# A nanobody against a helical face of an Actinomycetes protein

One arginine, carried on a strand, stood apart in a site otherwise made of helices and loops. The site belonged to an unannotated protein from an Actinomycetes bacterium, possibly a single domain of it. Nothing here was measured: the structures were predicted, and every binding outcome was inferred from them.

Target: MTVQFLIRMKVNFPDDLSDGDRLELRQQEAIKASALAKEGVLLRLWRADSNTTTWGIWQADKASTIEEVLVSLPLHRYMNTEIHQLTEHPNDPAEK

Starting nanobody: QVQLVESGGGLVQPGGRLRLSCAASGFTSSGLYVQWYRQSPGTERELVAAIDTDGDGADYGDSVKGRFTISRDNAKTTVYLEMNSLKPEDTATYYCSAIQGRDIYWGRGTQVTVSS

Here is the predicted structure of the unmutated complex.
């Protein structure tokens, strides 16, 4: 049984991180995200707040799996995350 | 079909300039994360620059910062790498790569040779 999570991510690099280091980390992050999408763990991503924030829909069997995946992200040490486990809402207008 | 086609490589003297192009076609969305890599024989590929074609800003490798500029043509999904103040150590095959969702794509490369 899979559970969906709404996750907000915001990355803040320290001022002393070189442009080259940021480039490498962003590239590694993009590759990891592509792999997670292939695995079905990462379903959707959106940008918000003038592209300073990323929102996503993720899925896994439990919250601890999502926490472990987030720790594995190349940008994790510079990332602030909020994890919201989702359940169905009776007023959801999506088809049933 | 998704395709990336590089062009603009060639032979140039030290201190010269070139502009590389990466033409992207067959992609189903407006946003791409595009990267330029380079590789000399016997070395690992080096990430040179990247740009989000929908988003904000470009990033550069430390060895090219201030000399290279990555940019895009919003109307035609073409990404450019403007290379100035070229040095012999910039000699390499230059590849563009794009990430869209769960897939990563590569071009065939274009040769840049900096020699007197």
């Amino acid at each position: 049984m899979t559970v969906q999570f709404l996750i907000r991510m915001k990355v803040n690099f320290p001022d002393d991180l070189s442009d080259g280091d940021r480039l490498e980390l962003r590239q590694q992050e993009a590759i990891k995200a592509s792999a997670l999408a292939k695995e079905g763990v990462l379903l959707r991503l959106w940008r918000a707040d003038s592209n300073t924030t990323t929102w996503g829909i993720w899925q896994a069997d439990k919250a601890s799996t999502i926490e472990e995946v987030l720790v594995s992200l190349p940008l994790h040490r510079y990332m602030n995350t909020e994890i919201h486990q989702l359940t169905e809402h009776p007023n959801d207008p999506a088809e049933k | 079909q998704v395709q990336l086609v590089e062009s603009g490589g060639g032979l140039v003297q030290p201190g010269g300039r070139l502009r590389l192009s990466c033409a992207a076609s067959g992609f189903t969305s407006s946003g791409l994360y595009v990267q330029w890599y380079r590789q000399s024989p016997g070395t690992e590929r080096e990430l040179v620059a990247a740009i989000d074609t929908d988003g904000d800003g470009a990033d550069y490798g430390d060895s090219v910062k201030g000399r290279f500029t990555i940019s895009r043509d919003n109307a035609k999904t073409t990404v450019y790498l403007e290379m100035n103040s070229l040095k012999p150590e910039d000699t390499a095959t230059y590849y563009c790569s794009a990430i869209q969702g769960r897939d990563i794509y590569w071009g065939r490369g274009t040769q840049v040779t900096v020699s007197s």

Numbering ran sequentially along each chain rather than by an antibody scheme. Every swap was made in the nanobody, and each candidate was compared with the parent, the best design up to that point.

## The acidic residues of CDR2

Asp52→Val weakened the modelled interaction. The aspartate had formed a salt bridge with the strand arginine, target Arg47, and the variant could not be placed reliably. Valine has no charge to offer an arginine, which probably explained the loss.

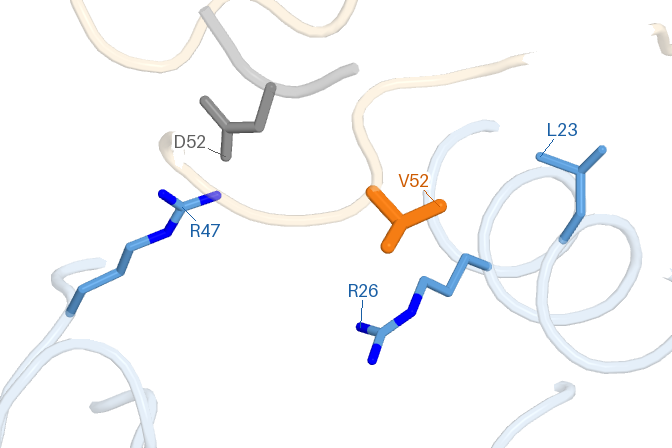
Asp52→Val laid onto the parent's pose near Leu23, Arg26 and Arg47, with the old side chain gray, the new one orange and target residues blue. In every panel, a dashed line is a polar contact in that particular model; some don't hold up in repeat predictions, and the text doesn't count them.

Asp59→Tyr was disfavored by the calculation. Asp59 had rested against target Leu23 and paired with Arg26. With tyrosine the binding position became uncertain, suggesting that a neutral ring could not replace the charge pair.

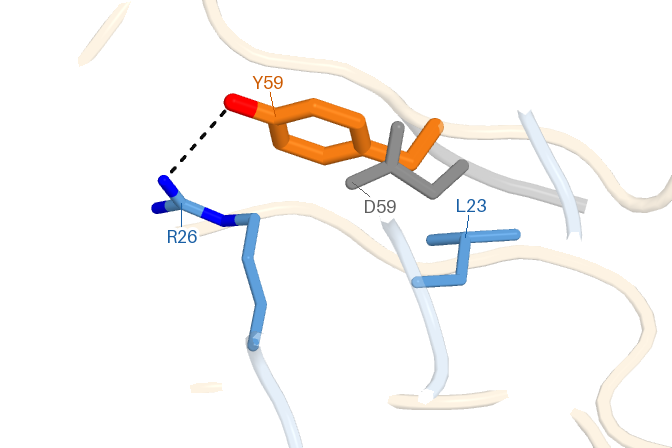
Asp59→Tyr beside target Leu23 and Arg26.

## CDR1 and CDR3 along the helix

Tyr33→Asp and Arg102→Gly, made together, were predicted to be harmful. In CDR1, Tyr33 had covered target Gln27 and Ala30. In CDR3, Arg102 had lain against target Ala37 and Lys38 while its backbone hydrogen-bonded to Ser34. No dependable complex emerged, and neither swap could be blamed individually.

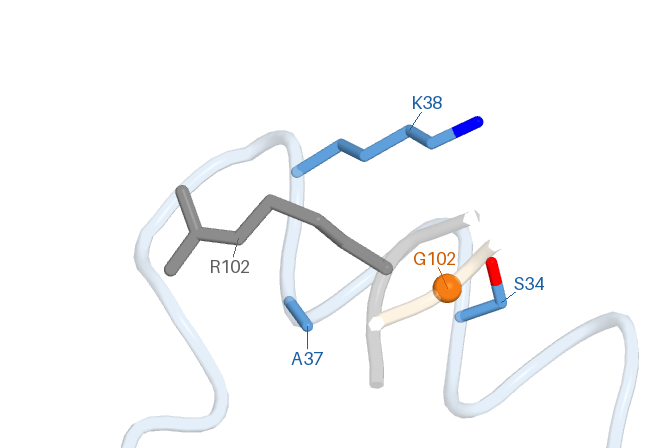
Arg102→Gly with target Ser34, Ala37 and Lys38.

Predicted binding was weaker with Asp103→Thr, and the docking was unresolved. Asp103 had bonded to target Ser34 through its backbone, which threonine shares, so any effect may have come through loop shape or lost charge.

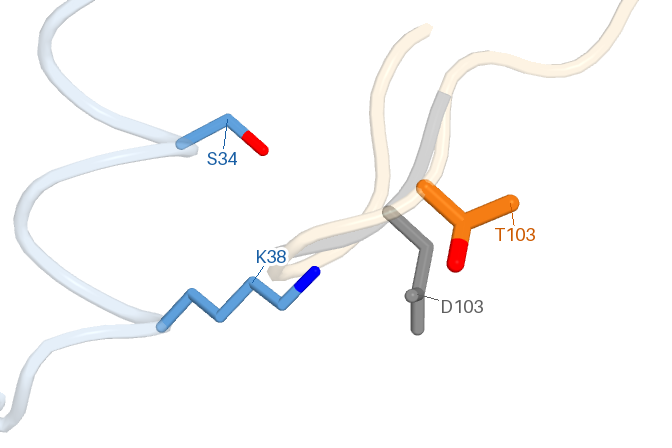
Asp103→Thr near target Ser34 and Lys38.

Arg102→Ile was expected to hurt. The model gave no trustworthy arrangement to compare with the arginine's contacts at target Ser34, Ala37 and Lys38. A branched, nonpolar side chain may have suited this part of the loop poorly.

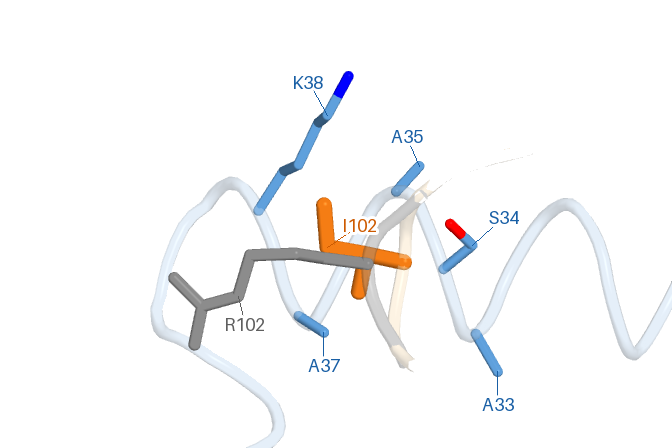
Arg102→Ile laid onto the parent's pose beside target Ala33, Ser34, Ala35, Ala37 and Lys38.

The calculation disfavored Tyr33→Lys and left its placement in doubt. A flexible, charged chain was probably a poor substitute for the ring lying over target Gln27 and Ala30.

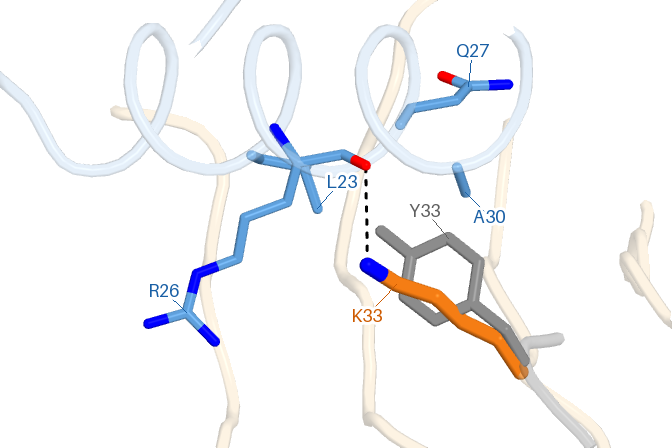
Tyr33→Lys with target Leu23, Arg26, Gln27 and Ala30.

With Gly101→Asp, the modelled interaction got weaker and no clear binding mode remained. Gly101 had made a backbone hydrogen bond to target Ser34, perhaps using a conformation that comes easily only to glycine.

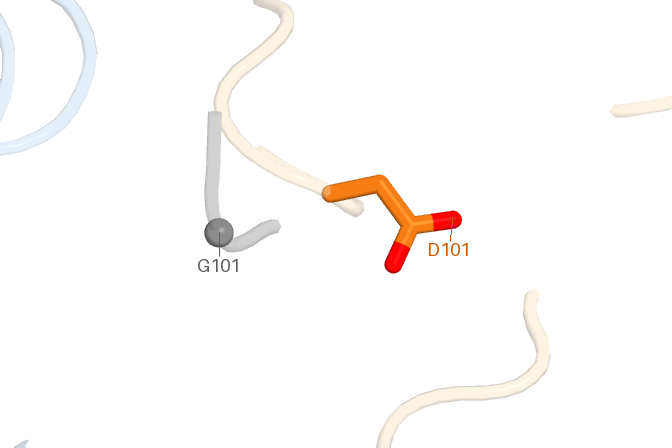
Gly101→Asp laid onto the parent's pose, with no target residue close enough to draw.

Gly101→Arg was predicted to be harmful. Again the complex was poorly defined. Since opposite charges fared alike, the likelier problem was having a side chain at all where the backbone met target Ser34.

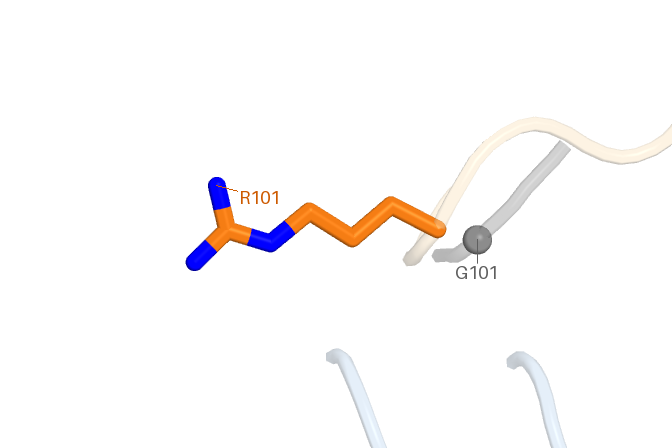
Gly101→Arg, with no target residue near enough to show.

Arg102→Ser left predicted binding about the same. Serine kept the backbone bond to target Ser34 and the packing against Ala37 and Lys38. Arginine's length and charge therefore seemed dispensable, although isoleucine had not been tolerated. The starting design remained the parent.

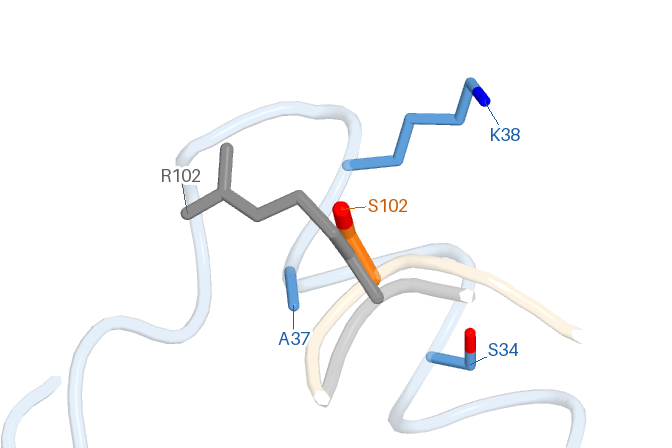
Arg102→Ser against target Ser34, Ala37 and Lys38.

## In and around CDR2

Asp56→Thr gave weaker predicted binding and an uncertain orientation. Asp56 had made no persistent contact with the target, so the contacts offered no explanation.

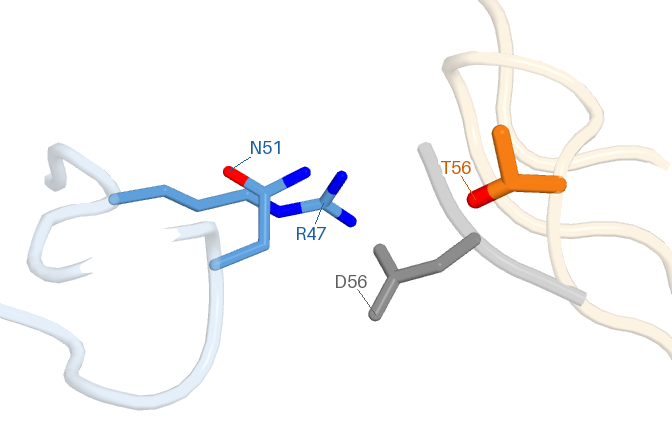
Asp56→Thr laid onto the parent's pose near target Arg47 and Asn51.

Gly57→Ile strengthened the modelled interaction. Glycine had made no lasting contact, whereas isoleucine just grazed target Arg26, and nanobody Gln35 now settled against target Gln27. The added bulk may have steadied the loop or begun to cover the arginine's hydrocarbon stem. This candidate became the parent.

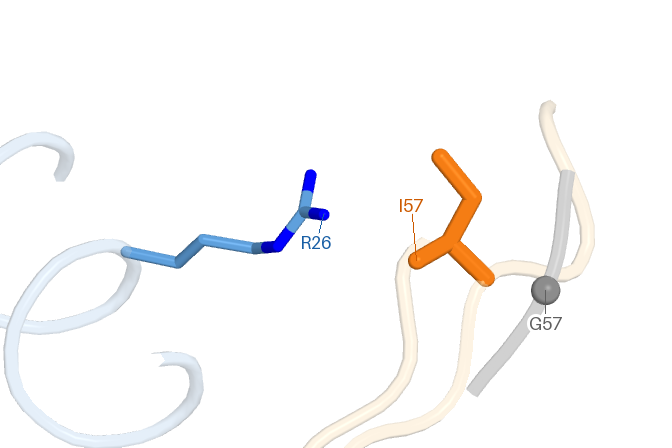
Gly57→Ile beside target Arg26.

Thr28→Ser together with Asp52→Glu was strongly favored by the calculation. Position 28, in CDR1, had no regular target contact before or after. Glu52 kept the salt bridge to target Arg47, while nanobody Ile104 lost its packing on target Ile31. Glutamate's extra reach may have improved the bridge's geometry, but neither swap was tested alone. Both were carried into the new parent.

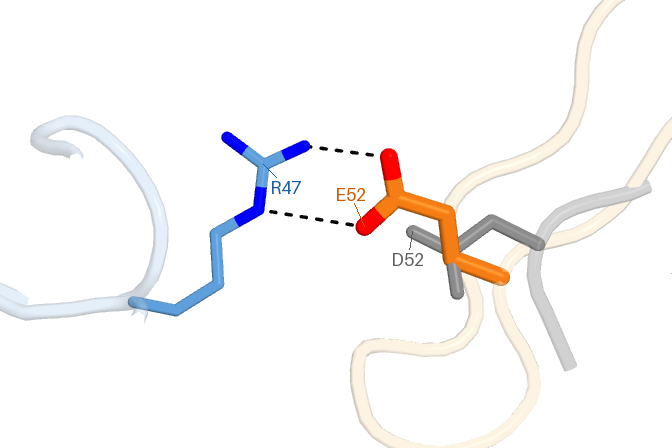
Asp52→Glu facing target Arg47.

Glu52→Gln with Arg102→Trp made predicted binding much weaker, and no credible pose was found. Glutamine removed the charge that had paired with target Arg47, while tryptophan put a large ring at the position facing target Ala37 and Lys38. Either or both could have been responsible.

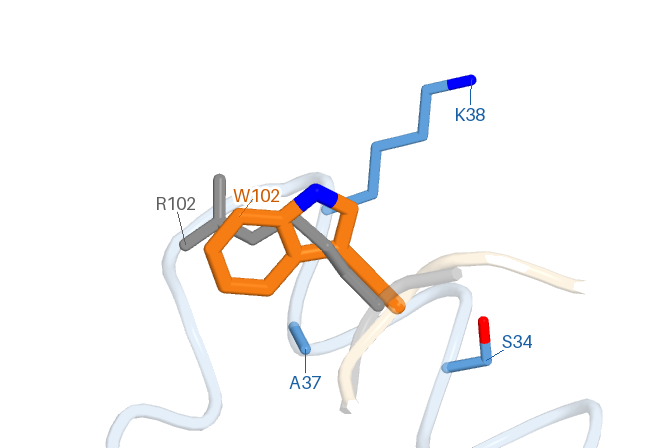
Arg102→Trp with target Ser34, Ala37 and Lys38.

Thr53→Ser was expected to hurt considerably. Neither residue held a contact with the target, and nanobody Gln35 even gained a hydrogen bond to target Gln27. The contacts did not account for the drop, though threonine's methyl group may have supported the loop internally.

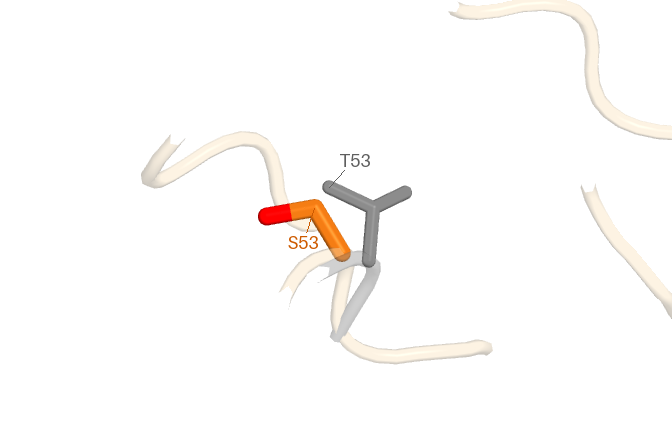
Thr53→Ser, with no target residue within drawing range.

The modelled interaction became far weaker with Ile57→Glu. In this parent, isoleucine leaned on target Asn51, whereas glutamate lay against target Arg26 and formed a salt bridge with it. Nanobody Asp59 already served that arginine in the parent, so another acid may have crowded the negative charges while giving up useful nonpolar surface.

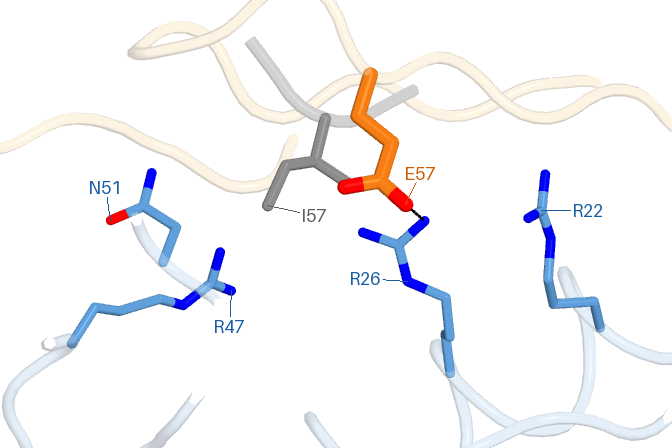
Ile57→Glu among target Arg22, Arg26, Arg47 and Asn51.

Asp59→Thr was predicted to be very harmful, and the nanobody had no well-defined seat. Like tyrosine earlier, threonine could not form the salt bridge to target Arg26. That small and large neutral residues both lost ground pointed to a need for the charge.

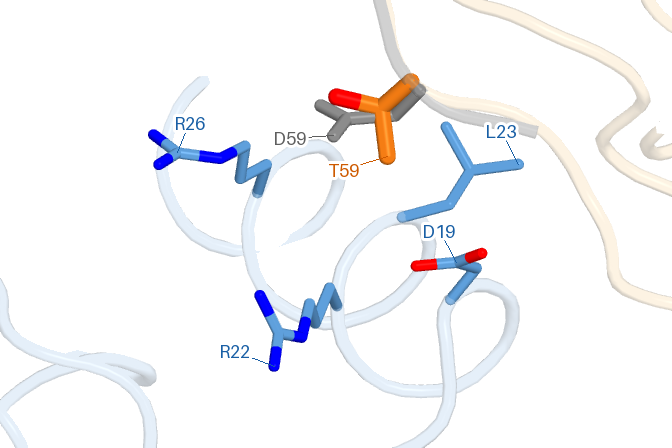
Asp59→Thr near target Asp19, Arg22, Leu23 and Arg26.

## The CDR1 ring and the CDR2 turn

Tyr33→Trp was strongly disfavored by the calculation. The parent's tyrosine packed on target Gln27 and Ala30 and hydrogen-bonded to the Gln27 backbone. Tryptophan packed on Arg26 and Ala30 and bonded to Gln27 itself. Elsewhere, nanobody Gln35 gained a hydrogen bond to target Gln27, and nanobody Asp103 a salt bridge to target Lys38. These additions did not compensate, perhaps because tyrosine's particular fit against the helix was lost.

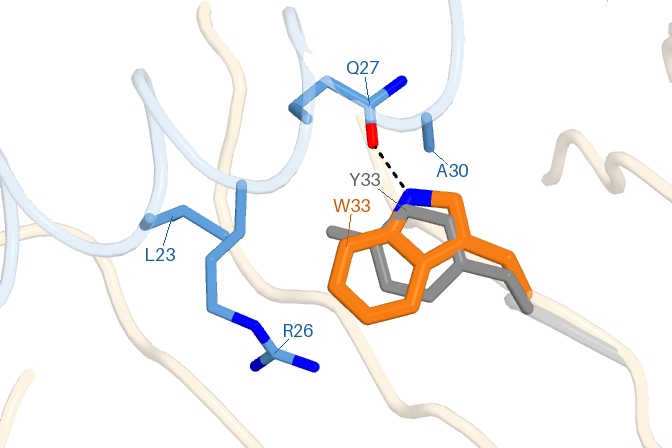
Tyr33→Trp with target Leu23, Arg26, Gln27 and Ala30.

Predicted binding was weaker after Gly55→Lys. Glycine had only brushed target Asn51, while lysine reached both Asn51 and Arg47. Bringing a positive charge beside that arginine probably cost more than the packing returned.

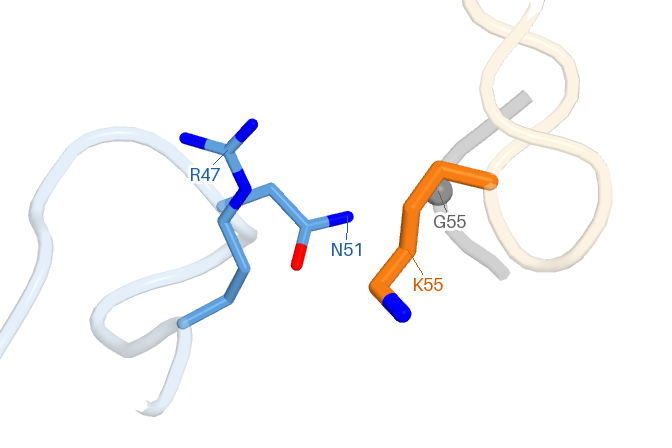
Gly55→Lys beside target Arg47 and Asn51.

Gly55→Ser was expected to help. Serine turned the faint touch on target Asn51 into proper packing, and nanobody Ile57 now rested on target Arg26 and Arg47. A small, neutral side chain seemed to fill the space without lysine's repulsion. The swap was kept.

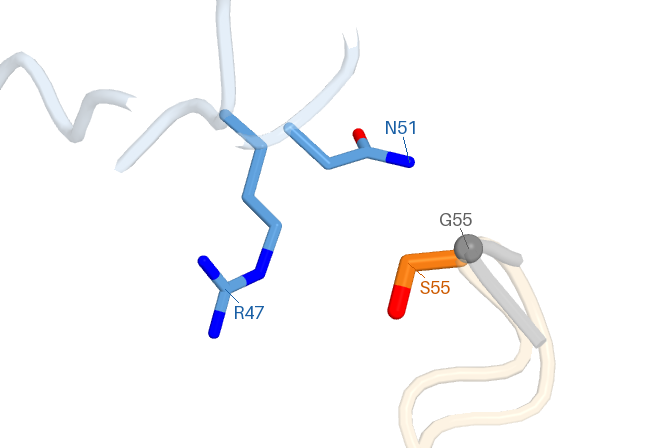
Gly55→Ser beside target Arg47 and Asn51.

## The whole complex

That candidate was the best overall, carrying Thr28→Ser, Asp52→Glu, Gly55→Ser and Gly57→Ile. Its predicted binding was far stronger than that of the starting nanobody, and its interface was modelled with confidence.

Final nanobody: QVQLVESGGGLVQPGGRLRLSCAASGFSSSGLYVQWYRQSPGTERELVAAIETDSDIADYGDSVKGRFTISRDNAKTTVYLEMNSLKPEDTATYYCSAIQGRDIYWGRGTQVTVSS

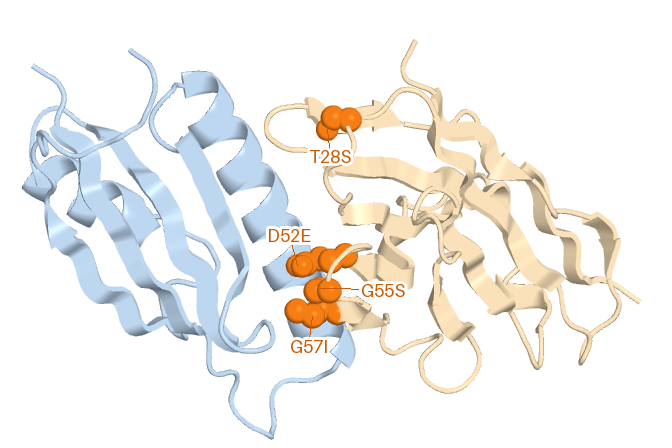
The final complex, with the target pale blue, the nanobody pale orange and the side chains that differ from the start as orange spheres.

## What the target wanted

The predictions favored an acidic partner for each of two target arginines: nanobody Glu52 for Arg47 and Asp59 for Arg26. Nearby, they favored nonpolar Ile57 against both arginines and small, neutral Ser55 against target Asn51. Thr53 and Asp56 were best left alone despite making no steady contact.

Along the helix, the calculation preferred Tyr33 over target Gln27 and Ala30, and Gly101 for its backbone bond to target Ser34. Position 102 accepted arginine or serine, and aspartate was preferred to threonine at 103.

Other contacts in the final model were never varied. Nanobody Gln35, Tyr37 and Leu47 surrounded target Gln27, while Ile99 covered target Ala30 and Ile31. In the framework, Tyr60 and Asp62 bonded to the backbone of target Gly20, and Lys65 paired with target Asp19.

The predictions argued against neutral replacements at 52 or 59, lysine at 55, glutamate at 57, lysine or tryptophan at 33, charged side chains at 101 and isoleucine at 102. Extra salt bridges and hydrogen bonds did not by themselves mean stronger predicted binding.